# Variants of a nanobody against a sulfurtransferase

Target, a sulfurtransferase: MNSDLFDKEGFLTNIENWTPELAEDIATQESITLTAEHWALIELARDYYQTFDISPEMRPLVKQVKLKLGDKKGKSLYLLTLFPGSPAKLISKIAGLPKPPNCI

Starting nanobody, numbered sequentially along the chain: ELQLVESGGGLVQAGGSLTVSCAASGFDFFLYVMGWSRQAPGKERELVAMIRLFRDTKYADTVEGRFTISRDNAKNTLYLQMNSLKPEDTAMYYCVAAPLDGRITSADDFDYWGQGTQVTVSG

Backbone model:
């Protein structure tokens, strides 16, 4: 990946440079193979950002998944299964969005 | 079983408008890129429009500015609003679907096709 595009934490510095191909590259660096379920969460996070001008934290993200994808998927465990560790952080990173607020 | 059923085709005069729709069933609609392809007699299939999960759309140059794709994820329904129709828009219009993927760009990338609805534009 072009290191000039990313900050020290691996977040895209200019979100206008994001492409689906770049998302695949970021996911590969994180040892994640993107499936349709991963893409749905990536696109949900991008839609959230376009609506609210902020990257979703974990609680708003779970709520949005529940609203859009249903109660069974609107759970932290579902997100952790797809994006192990810190789902909100990983999703925003792969989606080319800024690091979520209050995220270390 | 995945099913795509188009409706709303018909005969329309040049300059007119028409909306076609696609009822989708048998799959998780929210996990699919949706689109419209068309085929005129003796021509290759052409991806007319596609829409990702929310608002990311792409159109063929031949229809840009005249056609609008939309989807209603709550109703599992895809739409194509066609305005300023021309005789060269005459074709069979197919609802198409593929699992979400970062690489979807052309008609060949779509795994599932409906039976089609005929749109005929007379001058």

All structures, and every verdict on how an edit affected binding, were computed rather than measured.

Design 1. Binding-wise, the L53Y/F54R variant was predicted to be severely impaired relative to the starting nanobody, which served as the template. Both residues sat in the CDR2 loop. Leu53 had rested against the target's Ala40 and Glu43, with a backbone hydrogen bond to the latter, while Phe54 had covered Glu43, Leu44 and Asp47 along the same helix. With tyrosine and arginine in their place, the nanobody could not be placed reliably on the target. Added bulk or charge may have spoiled the fit, but this design could not separate the two edits.

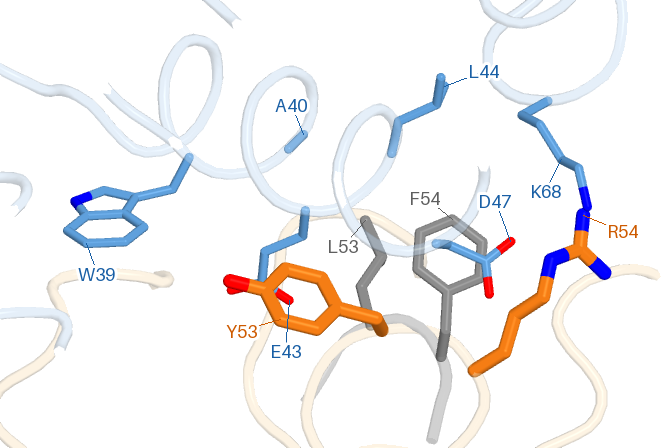
L53Y/F54R laid onto the template's pose near target Ala40, Glu43, Leu44 and Asp47, with old side chains in gray, new ones in orange and target residues in blue. Only one of the repeated predictions is pictured each time, with dashes for its possible hydrogen bonds; the discussion ignores those that don't recur across predictions.

Design 2. What F30W did to predicted binding, relative to the template, was essentially nothing. In CDR1, Phe30 had leaned on the target's Lys68 and Leu69. The larger tryptophan kept Leu69 but met Ala40 and Lys73 in place of Lys68. Lysine has a long hydrocarbon stem that can support an aromatic ring, so this looked like an even trade of nonpolar contacts. The edit was not carried forward.

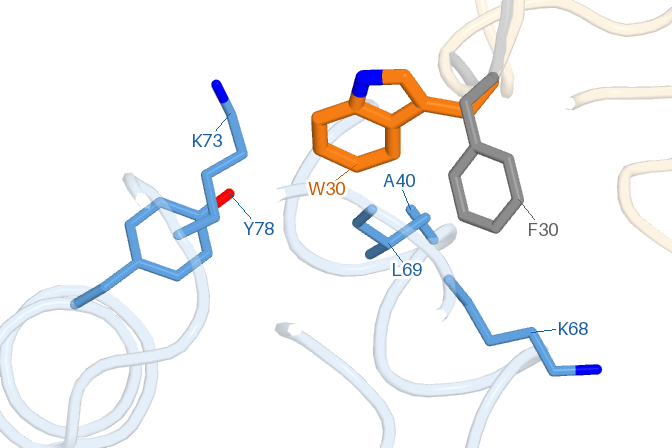
F30W beside target Ala40, Lys68, Leu69 and Lys73.

Design 3. The F54I/L100H form of the nanobody was predicted to grip the target far less tightly than the template. It gave up the Phe54 ring and also changed CDR3, where Leu100 had nestled against the target's Ala36, Trp39 and Ala40. No dependable bound arrangement emerged. Methyl groups and an indole ring make a natural seat for leucine and probably a poorer one for the more polar histidine, although the isoleucine could also have contributed to the loss.

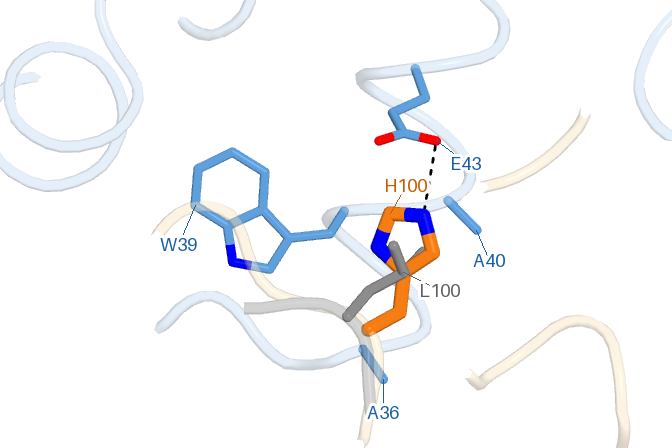
L100H with target Ala36, Trp39, Ala40 and Glu43.

Design 4. In computed binding, R52N/L53H was badly impaired compared with the template. The nanobody's Arg52 had lain along target Glu43 and formed a salt bridge with it, next to the backbone hydrogen bond from Leu53. The variant's position on the target was too uncertain to read new contacts. Asparagine has neither the reach nor the charge of arginine, and histidine is less hydrophobic than leucine, so either edit might have loosened the hold around Glu43.

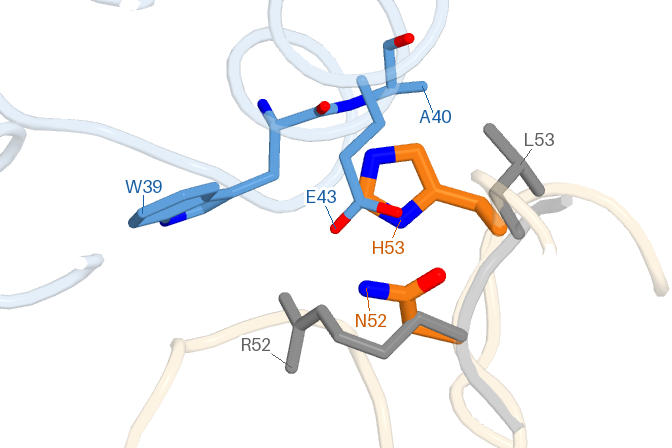
R52N/L53H laid onto the template's pose, with target Trp39, Ala40 and Glu43.

Design 5. Relative to the template, F54G/R55H did little to predicted binding. Gly54 made no lasting contact with the target. Arg55 had formed a salt bridge with target Asp47 and a hydrogen bond to Thr51, whereas His55 lay against Asp47 and hydrogen-bonded to it. Elsewhere, target Glu43 lost its packing with Arg52 and its backbone hydrogen bond with Leu53, while the nanobody's Leu100, Asp101 and Arg103 picked up target Glu43, Trp39 and Pro20, respectively. Gains in CDR3 may thus have offset losses in CDR2, and the Phe54 ring was dispensable in this pairing at least. The template stayed as it was.

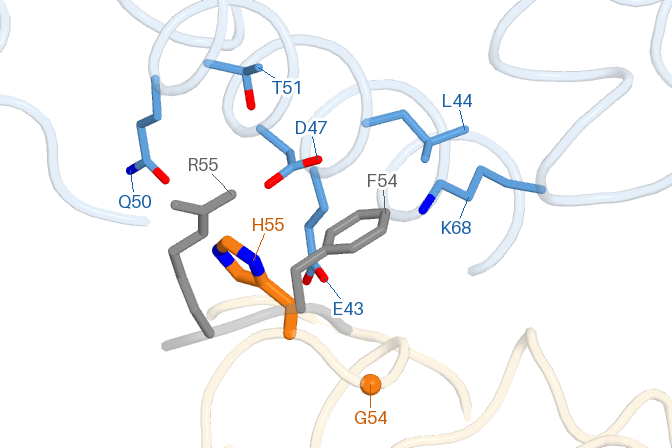
F54G/R55H alongside target Glu43, Leu44, Asp47 and Thr51.

Design 6. The L100Y form was expected to hold the target much more loosely than the template. Leucine's fit against target Ala36, Trp39 and Ala40 gave way to a complex with no trustworthy geometry. Because this edit came alone, it showed that position 100 was sensitive in its own right. A plausible reading is that the patch was too shallow for a long, rigid ring tipped with a hydroxyl group.

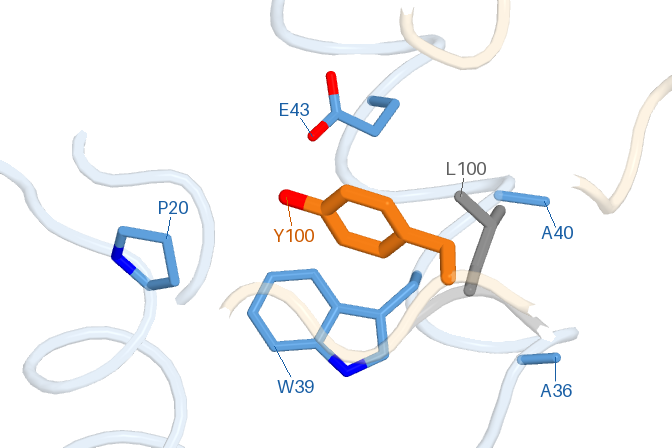
L100Y near target Ala36, Trp39 and Ala40.

Design 7. Binding-wise, the L53W variant was modelled as impaired against the template. Where Leu53 had sat on target Ala40 and Glu43, the tryptophan lay against Lys68 and Leu69 instead. CDR3 contacts changed too, with Leu100 reaching target Glu43 and Arg103 meeting target Pro20 and Glu21. The indole was probably too large for leucine's niche, and the contacts gained elsewhere apparently did not make up for leaving it.

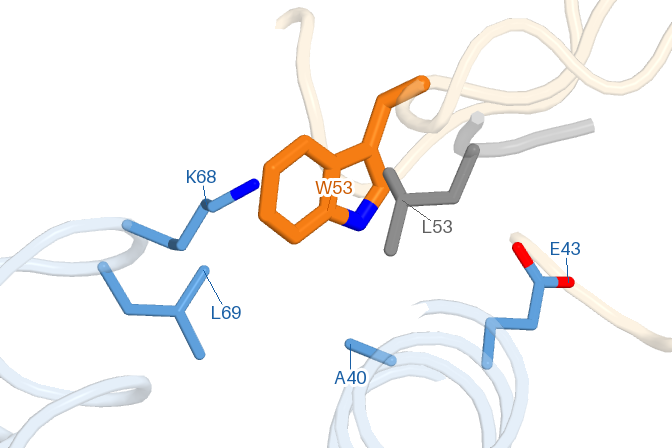
L53W with target Ala40, Glu43, Lys68 and Leu69.

Design 8. What F54R alone did to predicted binding was reduce it sharply from the template's level. Phenylalanine had spanned target Glu43, Leu44 and Asp47, and with arginine no convincing binding mode was found, despite those nearby acids. Since glycine had been tolerated in design 5, albeit with a second edit, losing the ring seemed an incomplete explanation. Forcing a long, charged side chain up against Leu44 may have been the greater cost. This edit could by itself have accounted for design 1.

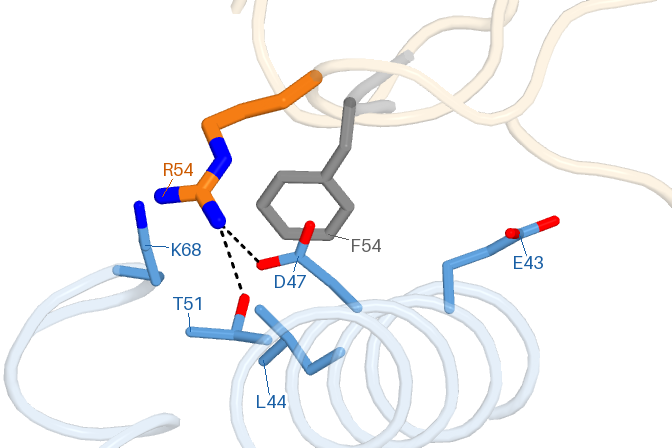
F54R beside target Glu43, Leu44, Asp47 and Lys68.

Design 9. The R52S/L53Q form had a far weaker computed grip than the template, and its placement on the target remained unresolved. Serine could not reproduce the Arg52 salt bridge to target Glu43, and glutamine put a polar amide where leucine had covered target Ala40. As in design 4, neutral polar side chains seemed poor substitutes for this pair, though the share of each edit was unknown.

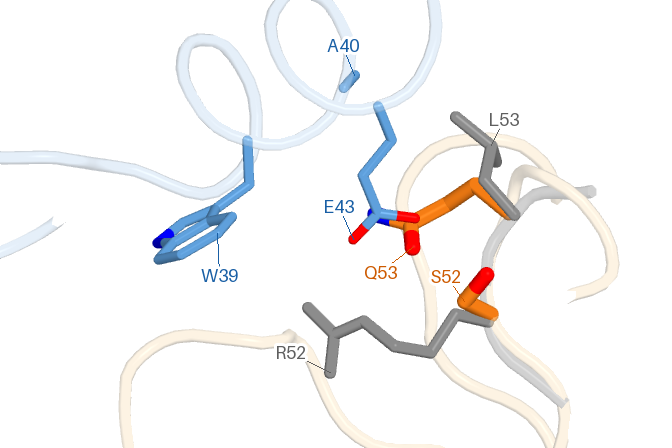
R52S/L53Q laid onto the template's pose near target Trp39, Ala40 and Glu43.

Design 10. In predicted binding, the L31T/P99V variant was about level with the template. Thr31 in CDR1 touched the same target residues as leucine had, Ala36 and Glu37, while Val99 in CDR3 only grazed Ala36, as proline had done. Threonine's methyl group may have supplied enough nonpolar surface for the role, and position 99 had little contact to lose. Neither edit was kept.

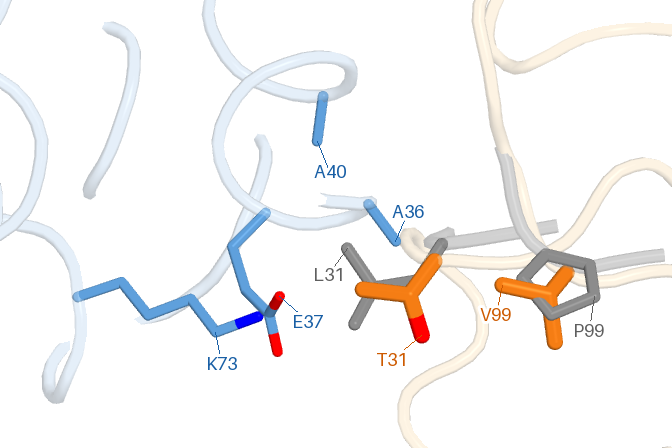
L31T/P99V with target Ala36, Glu37, Ala40 and Lys73.

Design 11. The effect of L100N on modelled binding was to reduce it relative to the template. Asparagine stayed against target Trp39 and added a hydrogen bond to Glu43, but lost leucine's contacts with Ala36 and Ala40. The nanobody's Asp101 also no longer sat near the like-charged target Glu24. That these apparent benefits fell short suggested that covering the alanines with a hydrophobic side chain mattered more.

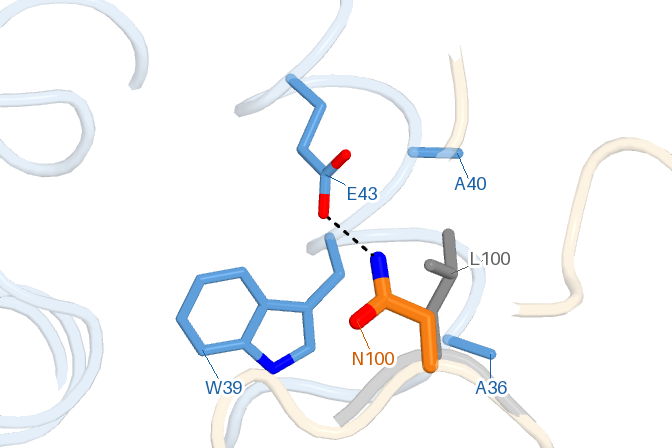
L100N among target Ala36, Trp39, Ala40 and Glu43.

Design 12. The V33T form was predicted to grip the target more tightly, and it became the new template. Neither valine nor threonine at this CDR1 position made a persistent contact with the target. The differences appeared in CDR3, where Asp101 settled against target Thr35 and Ala36 and escaped its unfavorable closeness to Glu24, while Arg103 met target Glu21. Replacing a methyl with a hydroxyl may have shifted how the neighboring loop sat, but the contacts did not reveal how.

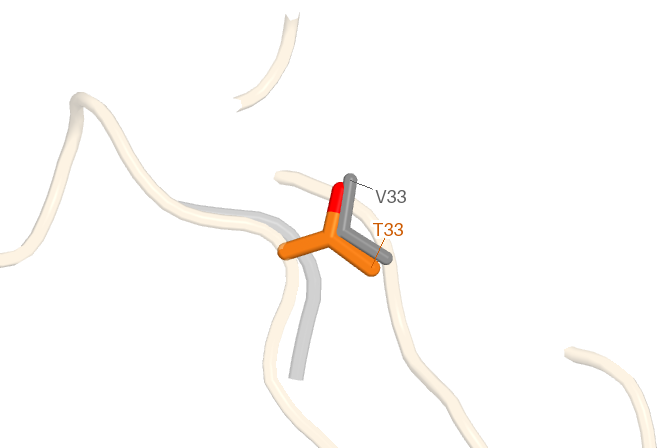
V33T, with no target residue close enough to be drawn.

Design 13. Binding-wise, F30V was predicted to improve on the Thr33 template, and it was carried forward. In that template, Phe30 had touched target Leu69 and Lys73. Valine kept only Leu69, and the nanobody's Arg103 lost both its packing and a salt bridge with target Glu21. These losses did not explain the gain. Together with the neutral tryptophan result, they hinted that a hydrophobic contact with Leu69 was sufficient here and that extra bulk bought nothing.

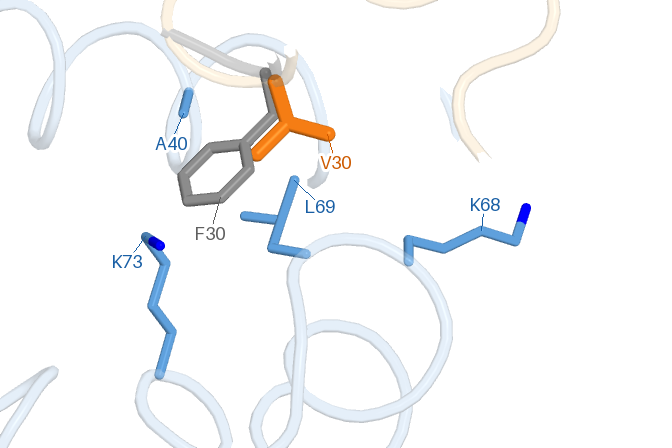
F30V near target Lys68, Leu69 and Lys73.

Design 14. What R52N did to computed binding, relative to the updated template, was cut it drastically. Arginine had still been providing both packing and a salt bridge at target Glu43, and without it no credible complex formed. This design isolated an edit previously seen only in a pair. It supported the idea that Arg52 was an anchor, with a long stem to lie along the glutamate and a positive tip to meet its charge.

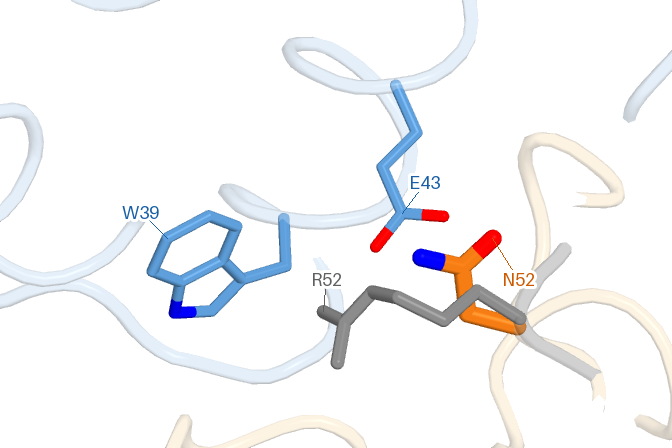
R52N laid onto the template's pose beside target Trp39 and Glu43.

Design 15. The D101Q/G102R form was expected to hold the target more firmly, and both edits joined the template. In the preceding template's model, Asp101 had only brushed target Trp39, and Gly102 had skimmed Pro20 and Trp39. Gln101 lay against target Thr35 and Ala36 and hydrogen-bonded to the Ala36 backbone, while Arg102 found no regular partner. The glutamine's contacts offered the more visible explanation, but the pair also made CDR3 more positive near an acidic surface, so neither edit could take sole credit.

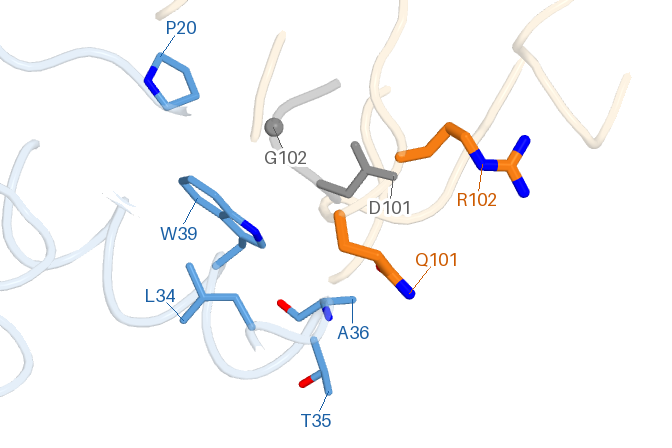
D101Q/G102R with target Pro20, Thr35, Ala36 and Trp39.

Design 16. In modelled binding, R55P was impaired compared with the template, and it was set aside. Arg55 had formed a salt bridge with target Asp47 and, in this template, a hydrogen bond to Gln50. Proline kept neither, and a new contact between the nanobody's Leu31 and target Lys73 did not appear to compensate. Histidine in design 5 had still bonded to Asp47, so the likely cost was losing that polar link, perhaps along with proline's constraint on the loop.

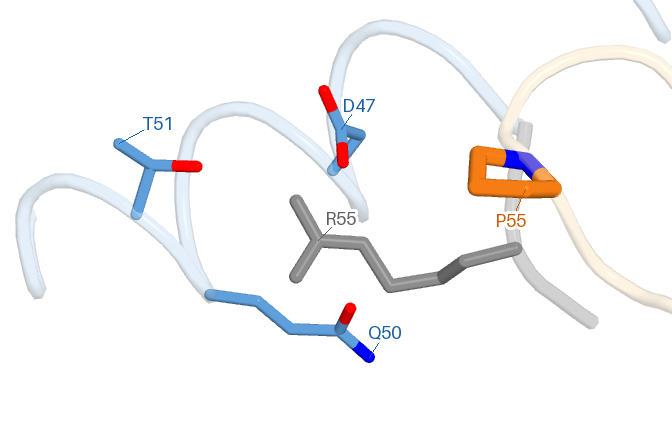
R55P beside target Asp47, Gln50 and Thr51.

The best design overall was design 15, which carried F30V/V33T/D101Q/G102R. Its predicted binding was far better than that of the starting nanobody, and its interface was modelled with confidence.

Final sequence: ELQLVESGGGLVQAGGSLTVSCAASGFDFVLYTMGWSRQAPGKERELVAMIRLFRDTKYADTVEGRFTISRDNAKNTLYLQMNSLKPEDTAMYYCVAAPLQRRITSADDFDYWGQGTQVTVSG

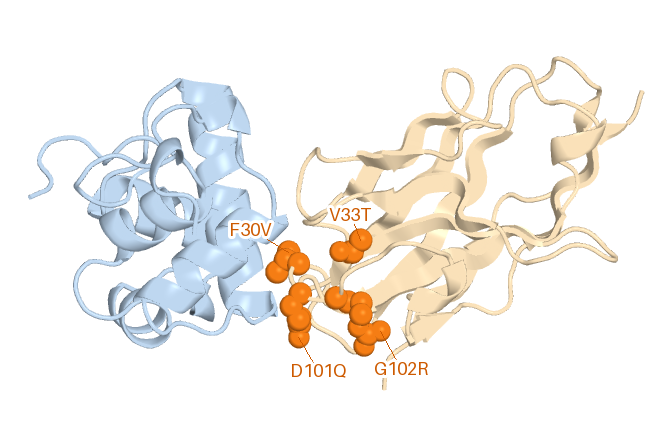
The whole final complex, with the target in pale blue, the nanobody in pale orange and the side chains of F30V/V33T/D101Q/G102R as orange spheres.

For this target, the predictions favored a binder that met the acids of the helical face with positive charge and covered the nonpolar patch beside them. That meant arginine at 52 for target Glu43, and arginine, or possibly another hydrogen-bonding residue, at 55 for target Asp47. Leucine was the best side chain tried at both 53, over target Ala40, and 100, over target Ala36, Trp39 and Ala40. Phenylalanine suited position 54 against target Leu44, though it was not always required.

Around that core, the predictions favored a compact hydrophobic residue at 30 for target Leu69, threonine at 33 just away from the interface, and the Gln101/Arg102 pair, with the glutamine reaching target Thr35 and Ala36. The nanobody's Asp28 formed a salt bridge with target Lys73 in both the starting and final designs but was never varied, while positions 31 and 99 tolerated the changes tried. What the predictions argued against was a short neutral residue at 52, arginine at 54, proline at 55, and bulky rings or polar side chains in place of the leucines, with the evidence against polarity clearest at 100.